Target, an FHA domain-containing protein from Corynebacterium (the sequence may be one domain of it): MRATVEISSIDDVPEALRALTDREPSEWVALRAVDTTPGGKLRVYAGRLAGRHQPGPNGTLAAELRVAPGAQVTVWVESGHEHYVLAQSEGLRLDGTALERGQVGRIAAGHLAVTLRNTGEETGRALLFGRVS

Starting binder, a nanobody of 121 residues, numbered sequentially along the chain: QVQLQESGGGLVQAGGSLRLSCTYSGQTSGTDGFGWFRQAPGKERETVATIQTEDGYAQYADAVKGRFTISRDNAKDTVYLEMNSLKPEDTAVYYCASIHFDRSGVPKVNWGQGTQVTVSS

Folding the sequences together gives this model.
């Protein structure tokens, strides 16, 4: 089932999660697009995602995503977490909801994955946060 | 369409162990992952564990981390859930599921029939 995305702002993301992006990230891992390869990549500042991990507080996730122009990636997430996606570029859609640069999409716990589509002509950039809900 | 058949449920005492099996068949091309879900009476169905077909990466609900292990034997078309240190709150109907993301990234979930697990105190 596609997630319902609540539009919010960076101030609604817990500061403890935002601070995790100051940590040393993992190596990049490639993300396969639905119809094309490669579709994007991610790296993890804290928690576990897509086979990458970094130490961090229990029940937290902080990651950086890059999505190629015109590509769409689906990322498996922990369903017990709520998630926040901060758009850092134009043209991003989170689970079908457009996010303007600087906007945050919030997804309540209960979902297996998030899907990020880049409709723009430049590399899409986003941060993904999660915490146990 | 993927067909799923669970087995291995039953009655077990608290602290005990149980292994669930899920044999899948039919059109399995395009399957992105499998999962075990559970539903206790009067509660919503919840994710217990998932496993991705591409690299075997597994994820677990917090309530079962360290006690349950999901695995997949691709040669036998079977997904397993090994449950250890069972607690009465693990009592539920357990469902195997296959998960496929369509071209829009929308998850399509095929459910099995379910198998009852009852943990007595």
């Amino acid at each position: 089932m596609r997630a319902t995305v609540e539009i919010s702002s960076i101030d609604d993301v817990p500061e403890a999660l935002r601070a995790l992006t100051d940590r040393e990230p993992s190596e990049w891992v490639a993300l396969r697009a639905v119809d094309t390869t490669p579709g994007g990549k991610l790296r993890v500042y804290a928690g576990r995602l897509a086979g990458r991990h970094q130490p961090g507080p229990n029940g937290t996730l902080a990651a950086e995503l890059r999505v190629a122009p015109g590509a769409q990636v689906t990322v498996w997430v922990e369903s017990g977490h709520e998630h926040y996606v901060l758009a850092q570029s134009e043209g991003l859609r989170l689970d079908g909801t457009a996010l303007e640069r600087g906007q945050v999409g919030r997804i309540a716990a209960g979902h297996l994955a998030v899907t990020l589509r880049n409709t723009g002509e430049e590399t899409g950039r986003a941060l993904l946060f999660g915490r146990v809900s | 369409q993927v067909q799923l058949q669970e087995s291995g449920g039953g009655l077990v005492q608290a602290g005990g162990s149980l292994r669930l099996s899920c044999t899948y068949s039919g059109q399995t091309s395009g399957t992105d992952g499998f999962g075990w879900f559970r539903q206790a009476p009067g509660k919503e169905r919840e994710t217990v564990a998932t496993i991705q077909t591409e690299d075997g990466y597994a994820q677990y609900a917090d309530a079962v981390k360290g006690r349950f292990t999901i695995s997949r034997d691709n040669a036998k078309d079977t997904v397993y859930l090994e449950m250890n240190s069972l607690k009465p709150e693990d009592t539920a109907v357990y469902y195997c599921a296959s998960i496929h993301f369509d071209r829009s990234g929308v998850p399509k979930v095929n459910w099995g029939q379910g198998t009852q697990v009852t943990v007595s105190s």

The modelled site on the target combined a nonpolar patch with charged surroundings. Trp76, Leu112 and Ala113 formed much of the patch. Arg2, Arg32 and Arg48 supplied positive charge, and Glu78 negative charge. Ala50 and Gly51 offered a small, flat stretch in a loop.

In the starting binder, Ile99 and Phe101 of CDR3 lay against the target's Trp76, as did Thr50 and Gln52 of CDR2. Asp32 of CDR1 formed a salt bridge with the target's Arg32. The backbones of the binder's Arg103, Ser104 and Gly105 hydrogen-bonded to the target's Gln72, Arg2 and Thr115.

The structures and the rankings below are both a model's computations; nothing here was measured. Each variant was built on the best design so far, called the reference, and compared with it.

## Variant 1: T50R + V106L + P107Y

This variant changed one CDR2 residue and two CDR3 residues. In the reference, the binder's Thr50 sat against the target's Trp76, and Val106 sat against the target's Arg2. Pro107 touched the target's Met1 and shared a backbone-to-backbone hydrogen bond with it.

The variant was a far poorer predicted binder, so the starting design remained the reference. The model could not settle on a reliable placement, which leaves no new contacts to read. One possible factor is T50R, which put a long, charged side chain where a small, neutral one had met an aromatic ring. The three edits came together, so the loss cannot be assigned to any one of them.

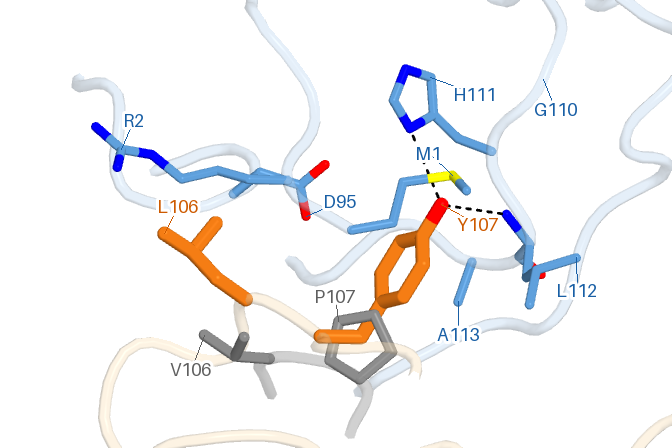
Close-up of P107Y and V106L, with the old side chains in gray, the new ones in orange and target residues including Met1, Arg2 and Leu112 in blue. In every panel, a dashed line is a polar contact in that particular model; the description keeps to bonds found in a majority of the models.

## Variant 2: D32G

The only edit was in CDR1, where the binder's Asp32 formed a salt bridge with the target's Arg32. Glycine has no side chain with which to replace it.

This was a far poorer predicted binder, and the reference stayed as it was. Again the model gave no dependable placement. The likely reason is the loss of a negative charge facing a positive one.

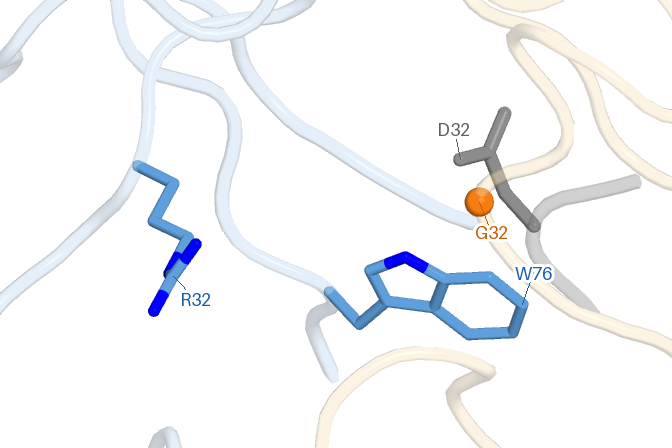
Close-up of D32G, with the target's Arg32 and Trp76.

## Variant 3: T50D

Here Thr50 in CDR2 was edited alone. Its small side chain rested against the target's Trp76, and aspartate is of similar size but carries a negative charge.

The variant ranked as a far poorer predicted binder and was not carried forward. Its position on the target was too uncertain to interpret. Since the size barely changed, the charge is the likelier problem: a charged group is poorly suited to lie against a largely nonpolar ring.

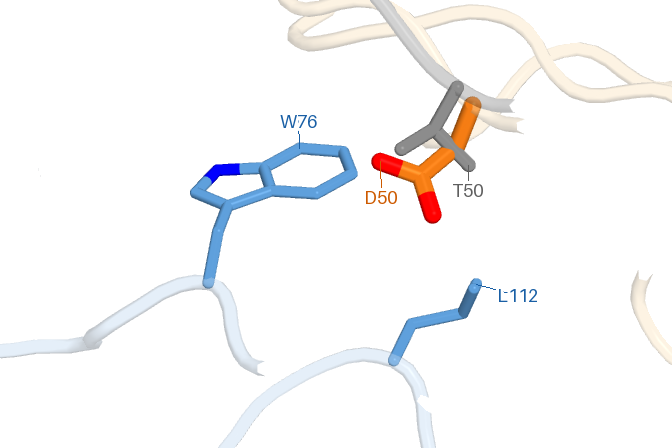
Close-up of T50D, with the target's Trp76 and Leu112.

## Variant 4: Y57H

Tyr57, also in CDR2, lay against the target's Gly51. The edit exchanged its large phenol ring for the smaller, more polar ring of histidine.

The result was a better predicted binder, and it became the new reference. His57 hydrogen-bonded to the target's Arg48 and Glu78 and also lay against Arg48. Nearby, the side chain of the binder's Asp55 gained a hydrogen bond to the backbone of Gly51, and that of Gln59 gained one to the backbone of Val77. Gln59 also came up against Glu78. The gain probably came from a polar ring finding partners among charged neighbors, though this need not be the only chemistry that works at the position.

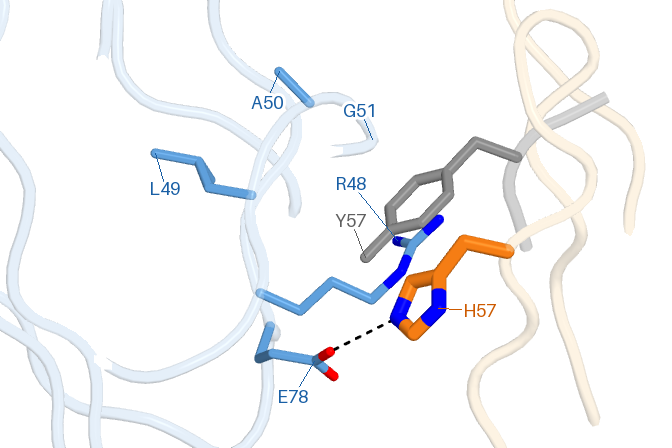
Close-up of Y57H, with the target's Arg48, Leu49, Ala50, Gly51 and Glu78.

## Variant 5: D55S

In the new reference, the binder's Asp55 formed a salt bridge with the target's Arg48, and its side chain hydrogen-bonded to the backbone of Gly51. Serine is shorter and uncharged.

This was a poorer predicted binder, and the reference did not change. Ser55 held no steady contact with the target. His57 lost its contacts with Arg48 and Glu78 and settled against Ala50 and Gly51 instead, while the binder's Asp62 came close to Glu78, a residue of like charge. Losing the attraction between Asp55 and Arg48 is the likely cause in this setting.

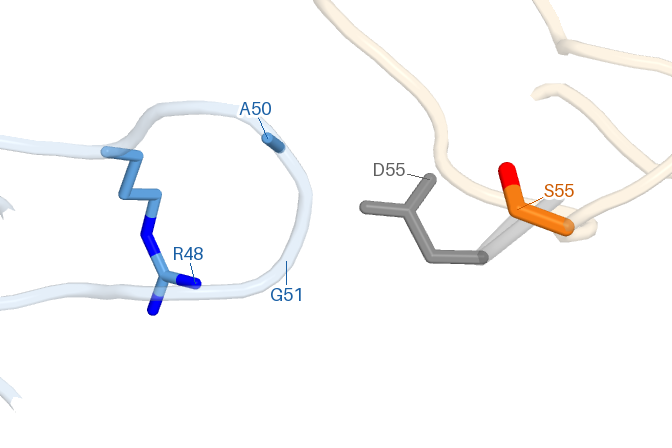
Close-up of D55S, with the target's Arg48, Ala50 and Gly51.

## Variant 6: S104G

Ser104 in CDR3 made only light contact with the target's Arg2, Gln72 and Thr115. The edit removed its side chain.

The variant was about equal to the reference as a predicted binder, and the reference was kept. Gly104 retained the same light contacts. Elsewhere, His57 lost its hydrogen bond to Arg48, and Val106 moved off Arg2. The small serine side chain probably contributed little, so little was lost with it.

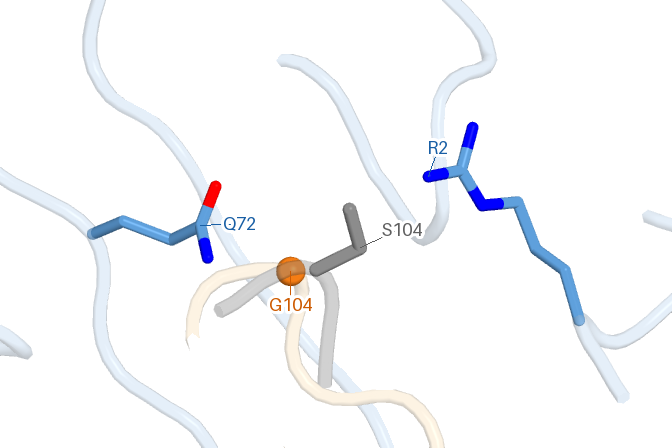
Close-up of S104G, with the target's Arg2 and Gln72.

## Variant 7: R103S

The side chain of the binder's Arg103, next door in CDR3, lay against the target's Val34, while its backbone hydrogen-bonded to Gln72. Serine is much shorter and has no charge.

As a predicted binder, this variant too was roughly level with the reference, which stayed in place. The contact with Val34 disappeared, as did the one between Val106 and Arg2, but the backbone hydrogen bond to Gln72 survived. That bond seems to have mattered more than the arginine side chain, which had only a nonpolar neighbor to touch.

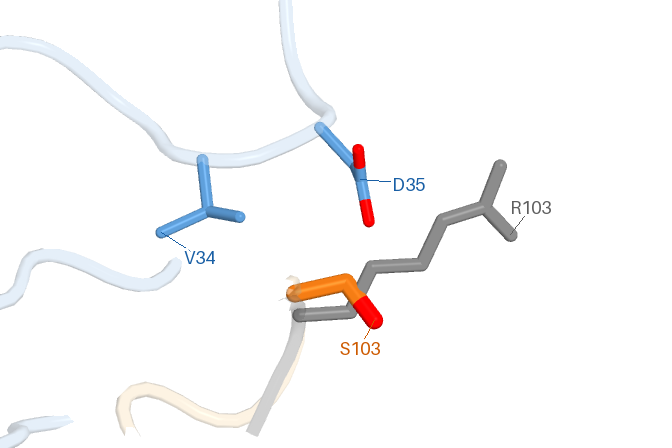
Close-up of R103S, with the target's Val34 and Asp35.

## Variant 8: T50M + Q59Y + I99V + F101V

Four edits were made across CDR2 and CDR3. Thr50 lightly touched the target's Trp76. The side chain of Gln59 hydrogen-bonded to Ser79 and to the backbone of Val77, and lay against Glu78. Ile99 covered Trp76 and Leu112, while Phe101 reached Thr74, Trp76, Leu112 and Ala113.

Together they made a far poorer predicted binder, and the reference was retained. No trustworthy arrangement emerged. I99V and F101V both reduced the nonpolar surface facing the patch, which may have contributed, but the share of each edit is unknown.

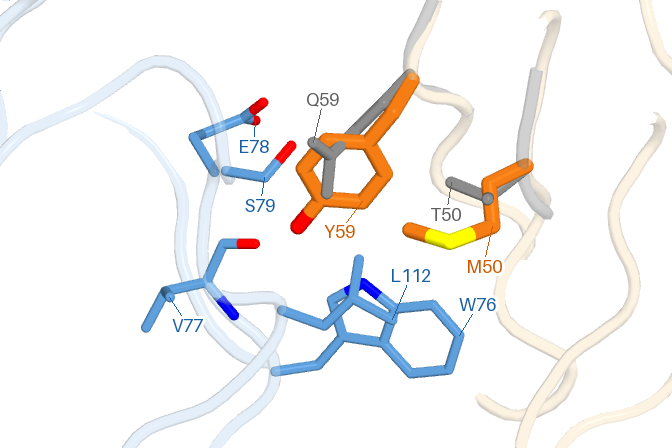
Close-up of Q59Y and T50M, the variant laid onto the earlier design's pose, with target residues including Trp76, Glu78 and Ser79.

## Variant 9: D32F + E54R + I99L + R103P

In the reference of that stage, the binder's Asp32 lay against the target's Trp76, and Glu54 lightly touched the target's Arg32. Ile99 covered Trp76 and Leu112. Arg103 lay against Val34, with its backbone hydrogen-bonded to Gln72.

The combination was a far poorer predicted binder and was set aside. The model was unsure how it would sit. E54R may have hurt by bringing a positive charge toward the target's Arg32, but the other three edits could also have been responsible.

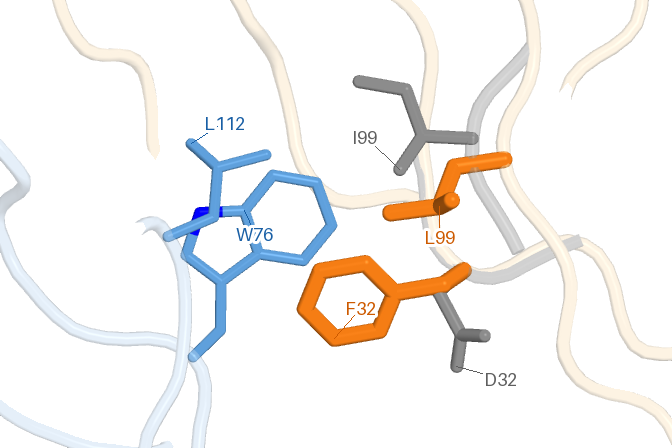
Close-up of I99L and D32F, the variant laid onto the earlier design's pose, with the target's Trp76 and Leu112.

## Variant 10: D32S + I99L + S104V + P107L

Asp32 again started against the target's Trp76, and Ile99 against Trp76 and Leu112. Ser104 lightly touched Arg2, Gln72 and Thr115, and Pro107 did the same with Met1 and Leu112.

This was another far poorer predicted binder, and the reference held. This time the model did show contacts. Ser32 stayed on Trp76, Leu99 kept Trp76 but lost Leu112, Val104 gained a backbone hydrogen bond to Gln72, and Leu107 settled on Leu112. His57 now touched Glu78, while Val106 left Arg2. These modest exchanges do not explain so large a drop.

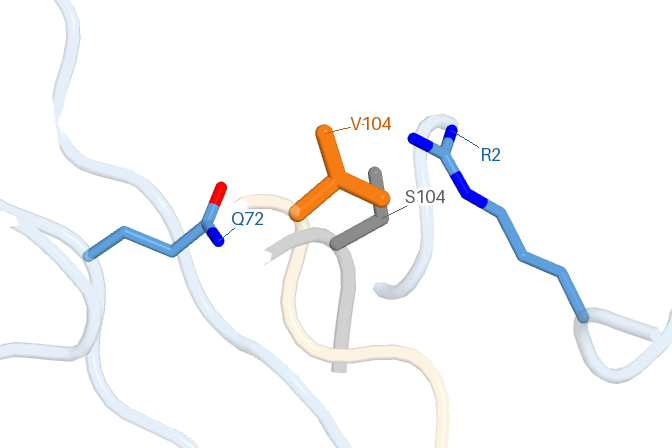
Close-up of S104V, with the target's Arg2 and Gln72.

## Variant 11: Q52Y

Gln52 in CDR2 rested against the target's Trp76. Tyrosine, tested alone here, offered an aromatic ring in its place.

The variant proved a far poorer predicted binder, leaving the reference unchanged. Its placement was too doubtful to show new contacts. An aromatic pair might look attractive on paper, but the larger side chain probably did not fit the space that glutamine had filled.

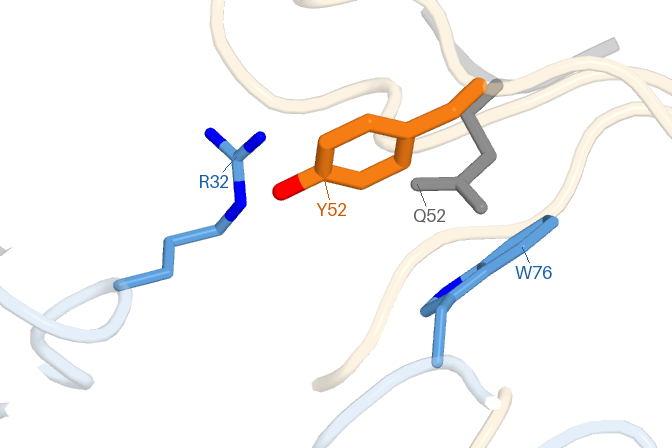
Close-up of Q52Y, with the target's Arg32 and Trp76.

## Variant 12: D55N + H57I + R103S + S104G

Two CDR2 edits joined two CDR3 edits already seen singly. Asp55 had its salt bridge with the target's Arg48 and its hydrogen bond to the backbone of Gly51. His57 contacted Arg48 and Glu78. Arg103 touched Val34, with its backbone bonded to Gln72, and Ser104 made its light contacts.

The variant was a better predicted binder and became the reference. The whole pose shifted. Ile57 now lay against Ala50 and Gly51, Asn55 had no steady partner, and Ser103 kept the backbone bond to Gln72. The binder's Phe37 gained Leu112, Thr47 gained a hydrogen bond to Ser79, and Glu54 gained contact with Arg32. In exchange, Gln59 lost its bonds to the backbones of Val77 and Ser79, and Phe101 lost Leu112. A nonpolar side chain on Ala50 and Gly51 may have helped, but the edits cannot be separated.

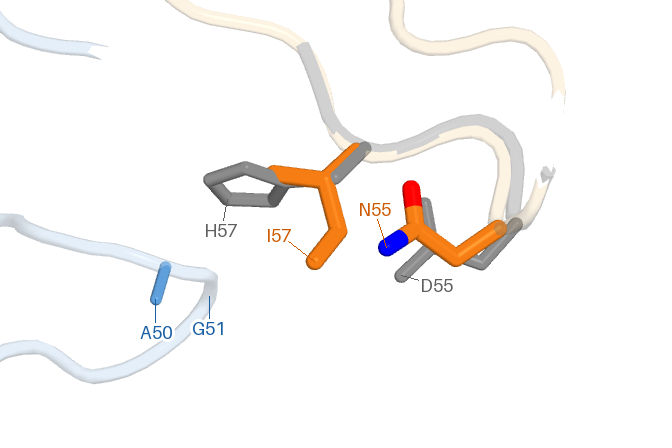
Close-up of H57I and D55N, the old binder laid onto the new pose, with the target's Ala50 and Gly51.

## Variant 13: D32Y + I57Q + V109I

Asp32 now touched the target's Trp76 only slightly, Ile57 lay on Ala50 and Gly51, and Val109 at the end of CDR3 grazed Leu112.

This was a far poorer predicted binder, so the reference was kept. No reliable pose was found. I57Q replaced a nonpolar side chain with a polar one over Ala50 and Gly51, a plausible part of the loss, but D32Y and V109I may have shared in it.

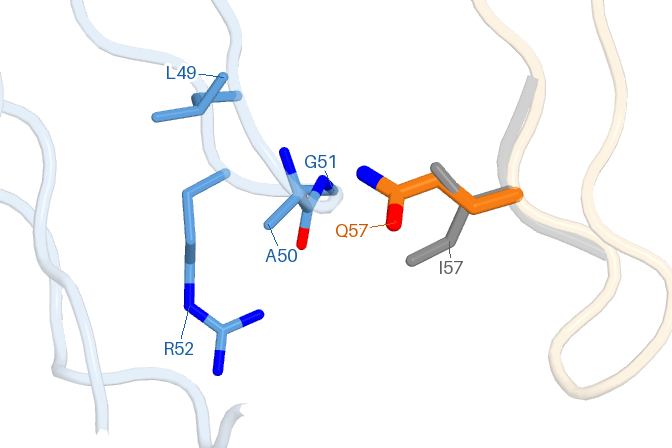
Close-up of I57Q, the variant laid onto the earlier design's pose, with the target's Leu49, Ala50, Gly51 and Arg52.

## Variant 14: I57L + A58T + V109L

Ile57 and Val109 began with the contacts just described, and Ala58 had no steady contact with the target. Two of the edits exchanged one nonpolar side chain for another.

The combination was a better predicted binder and became the reference. Leu57 kept Ala50 and Gly51, Thr58 still touched nothing steadily, and Leu109 now lay firmly against Leu112. Extra nonpolar contact from the longer Leu109 is a likely contributor, though no single edit was isolated.

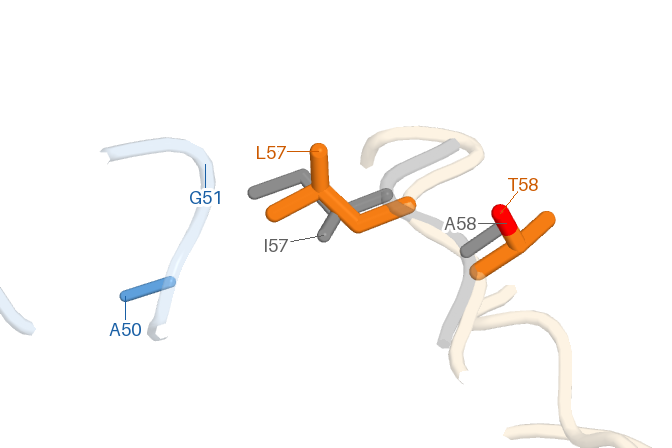
Close-up of I57L and A58T, with the target's Ala50 and Gly51.

## Variant 15: L57N + I99L + G104E

Leu57 lay on the target's Ala50 and Gly51, Ile99 on Trp76 and Leu112, and Gly104 lightly touched Arg2, Gln72 and Thr115.

The variant was a poorer predicted binder and was not adopted. Asn57 made only slight contact with Ala50 and Gly51, while Leu99 kept both of its partners. Glu104 formed a salt bridge with Arg2, yet this did not rescue the design. The weaker nonpolar contact at position 57 is a reasonable suspect, not a proven one.

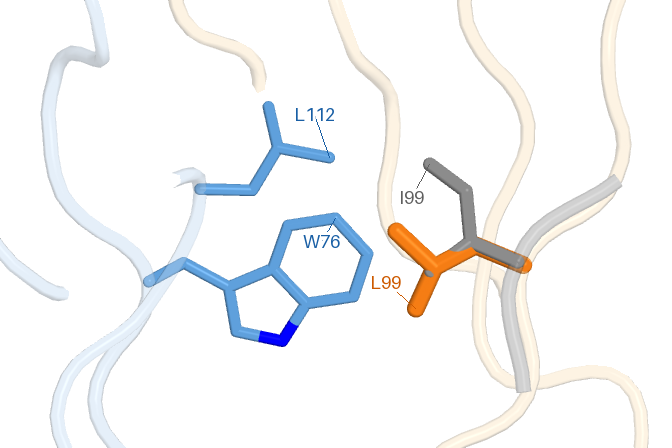
Close-up of I99L, with the target's Trp76 and Leu112.

## Variant 16: T50V + Q52Y + I99M + G105H

Thr50 and Gln52 both lay against the target's Trp76, Ile99 covered Trp76 and Leu112, and the backbone of Gly105 hydrogen-bonded to Thr115.

This was a far poorer predicted binder, and the reference stood. The model offered no firm placement. Q52Y had already brought a large loss by itself, so its bulk may have contributed here, alongside unknown effects from the other three edits.

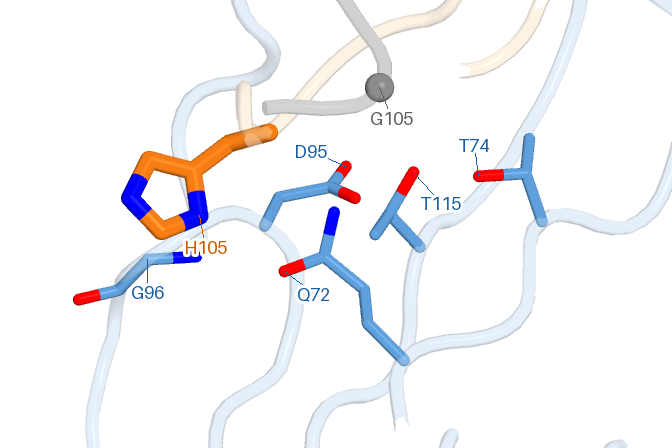
Close-up of G105H, with the target's Gln72, Thr74, Asp95, Gly96 and Thr115.

## The best design

The best design was the one from variant 14, a far better predicted binder than the starting nanobody. It differed by D55N, Y57L, A58T, R103S, S104G and V109L.

Final binder: QVQLQESGGGLVQAGGSLRLSCTYSGQTSGTDGFGWFRQAPGKERETVATIQTENGLTQYADAVKGRFTISRDNAKDTVYLEMNSLKPEDTAVYYCASIHFDSGGVPKLNWGQGTQVTVSS

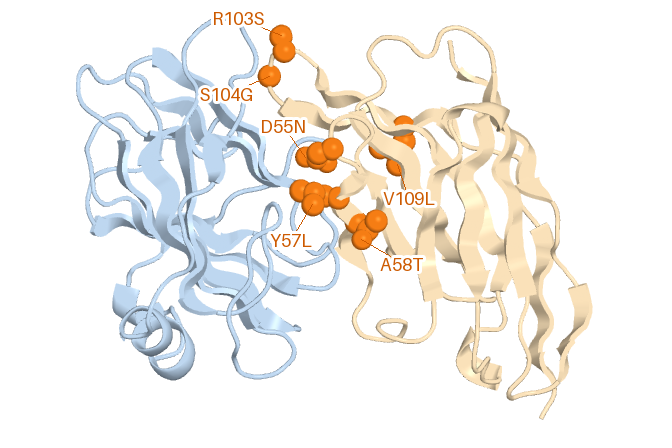
The whole final complex, with the target in pale blue, the binder in pale orange and the side chains that differ from the start as orange spheres.

## What this target wants from a binder

The predictions favored a nonpolar core around the target's Trp76 and Leu112. In the binder, Ile99 and Phe101 carried much of it, helped by Phe37 and Leu109. Every variant that replaced Ile99 lost ground, but always with other edits present, so keeping it is a cautious choice.

Beside that core, positions 50 and 52 favored the original threonine and glutamine. Aspartate at 50 and tyrosine at 52 each caused a large predicted loss alone. Charge at 50 and bulk at 52 are best avoided.

Position 57 faced the target's Ala50 and Gly51. Histidine improved on tyrosine by itself, and isoleucine and then leucine appeared in better combinations. Glutamine and asparagine appeared in poorer ones, which suggests a nonpolar side chain in the final setting.

Negative charge suited the target's arginines. Removing Asp32 was costly, though its contact varied between models, and Glu54 ended in a salt bridge with the target's Arg32. Asp55 mattered when edited alone, yet asparagine was tolerated there within a successful combination.

In CDR3, the backbone bonds from positions 103 and 105 to the target's Gln72 and Thr115 persisted in the final model. The side chains at 103 and 104 could be trimmed to serine and glycine with little predicted change, so the predictions favor preserving the loop's backbone contacts over decorating those two positions.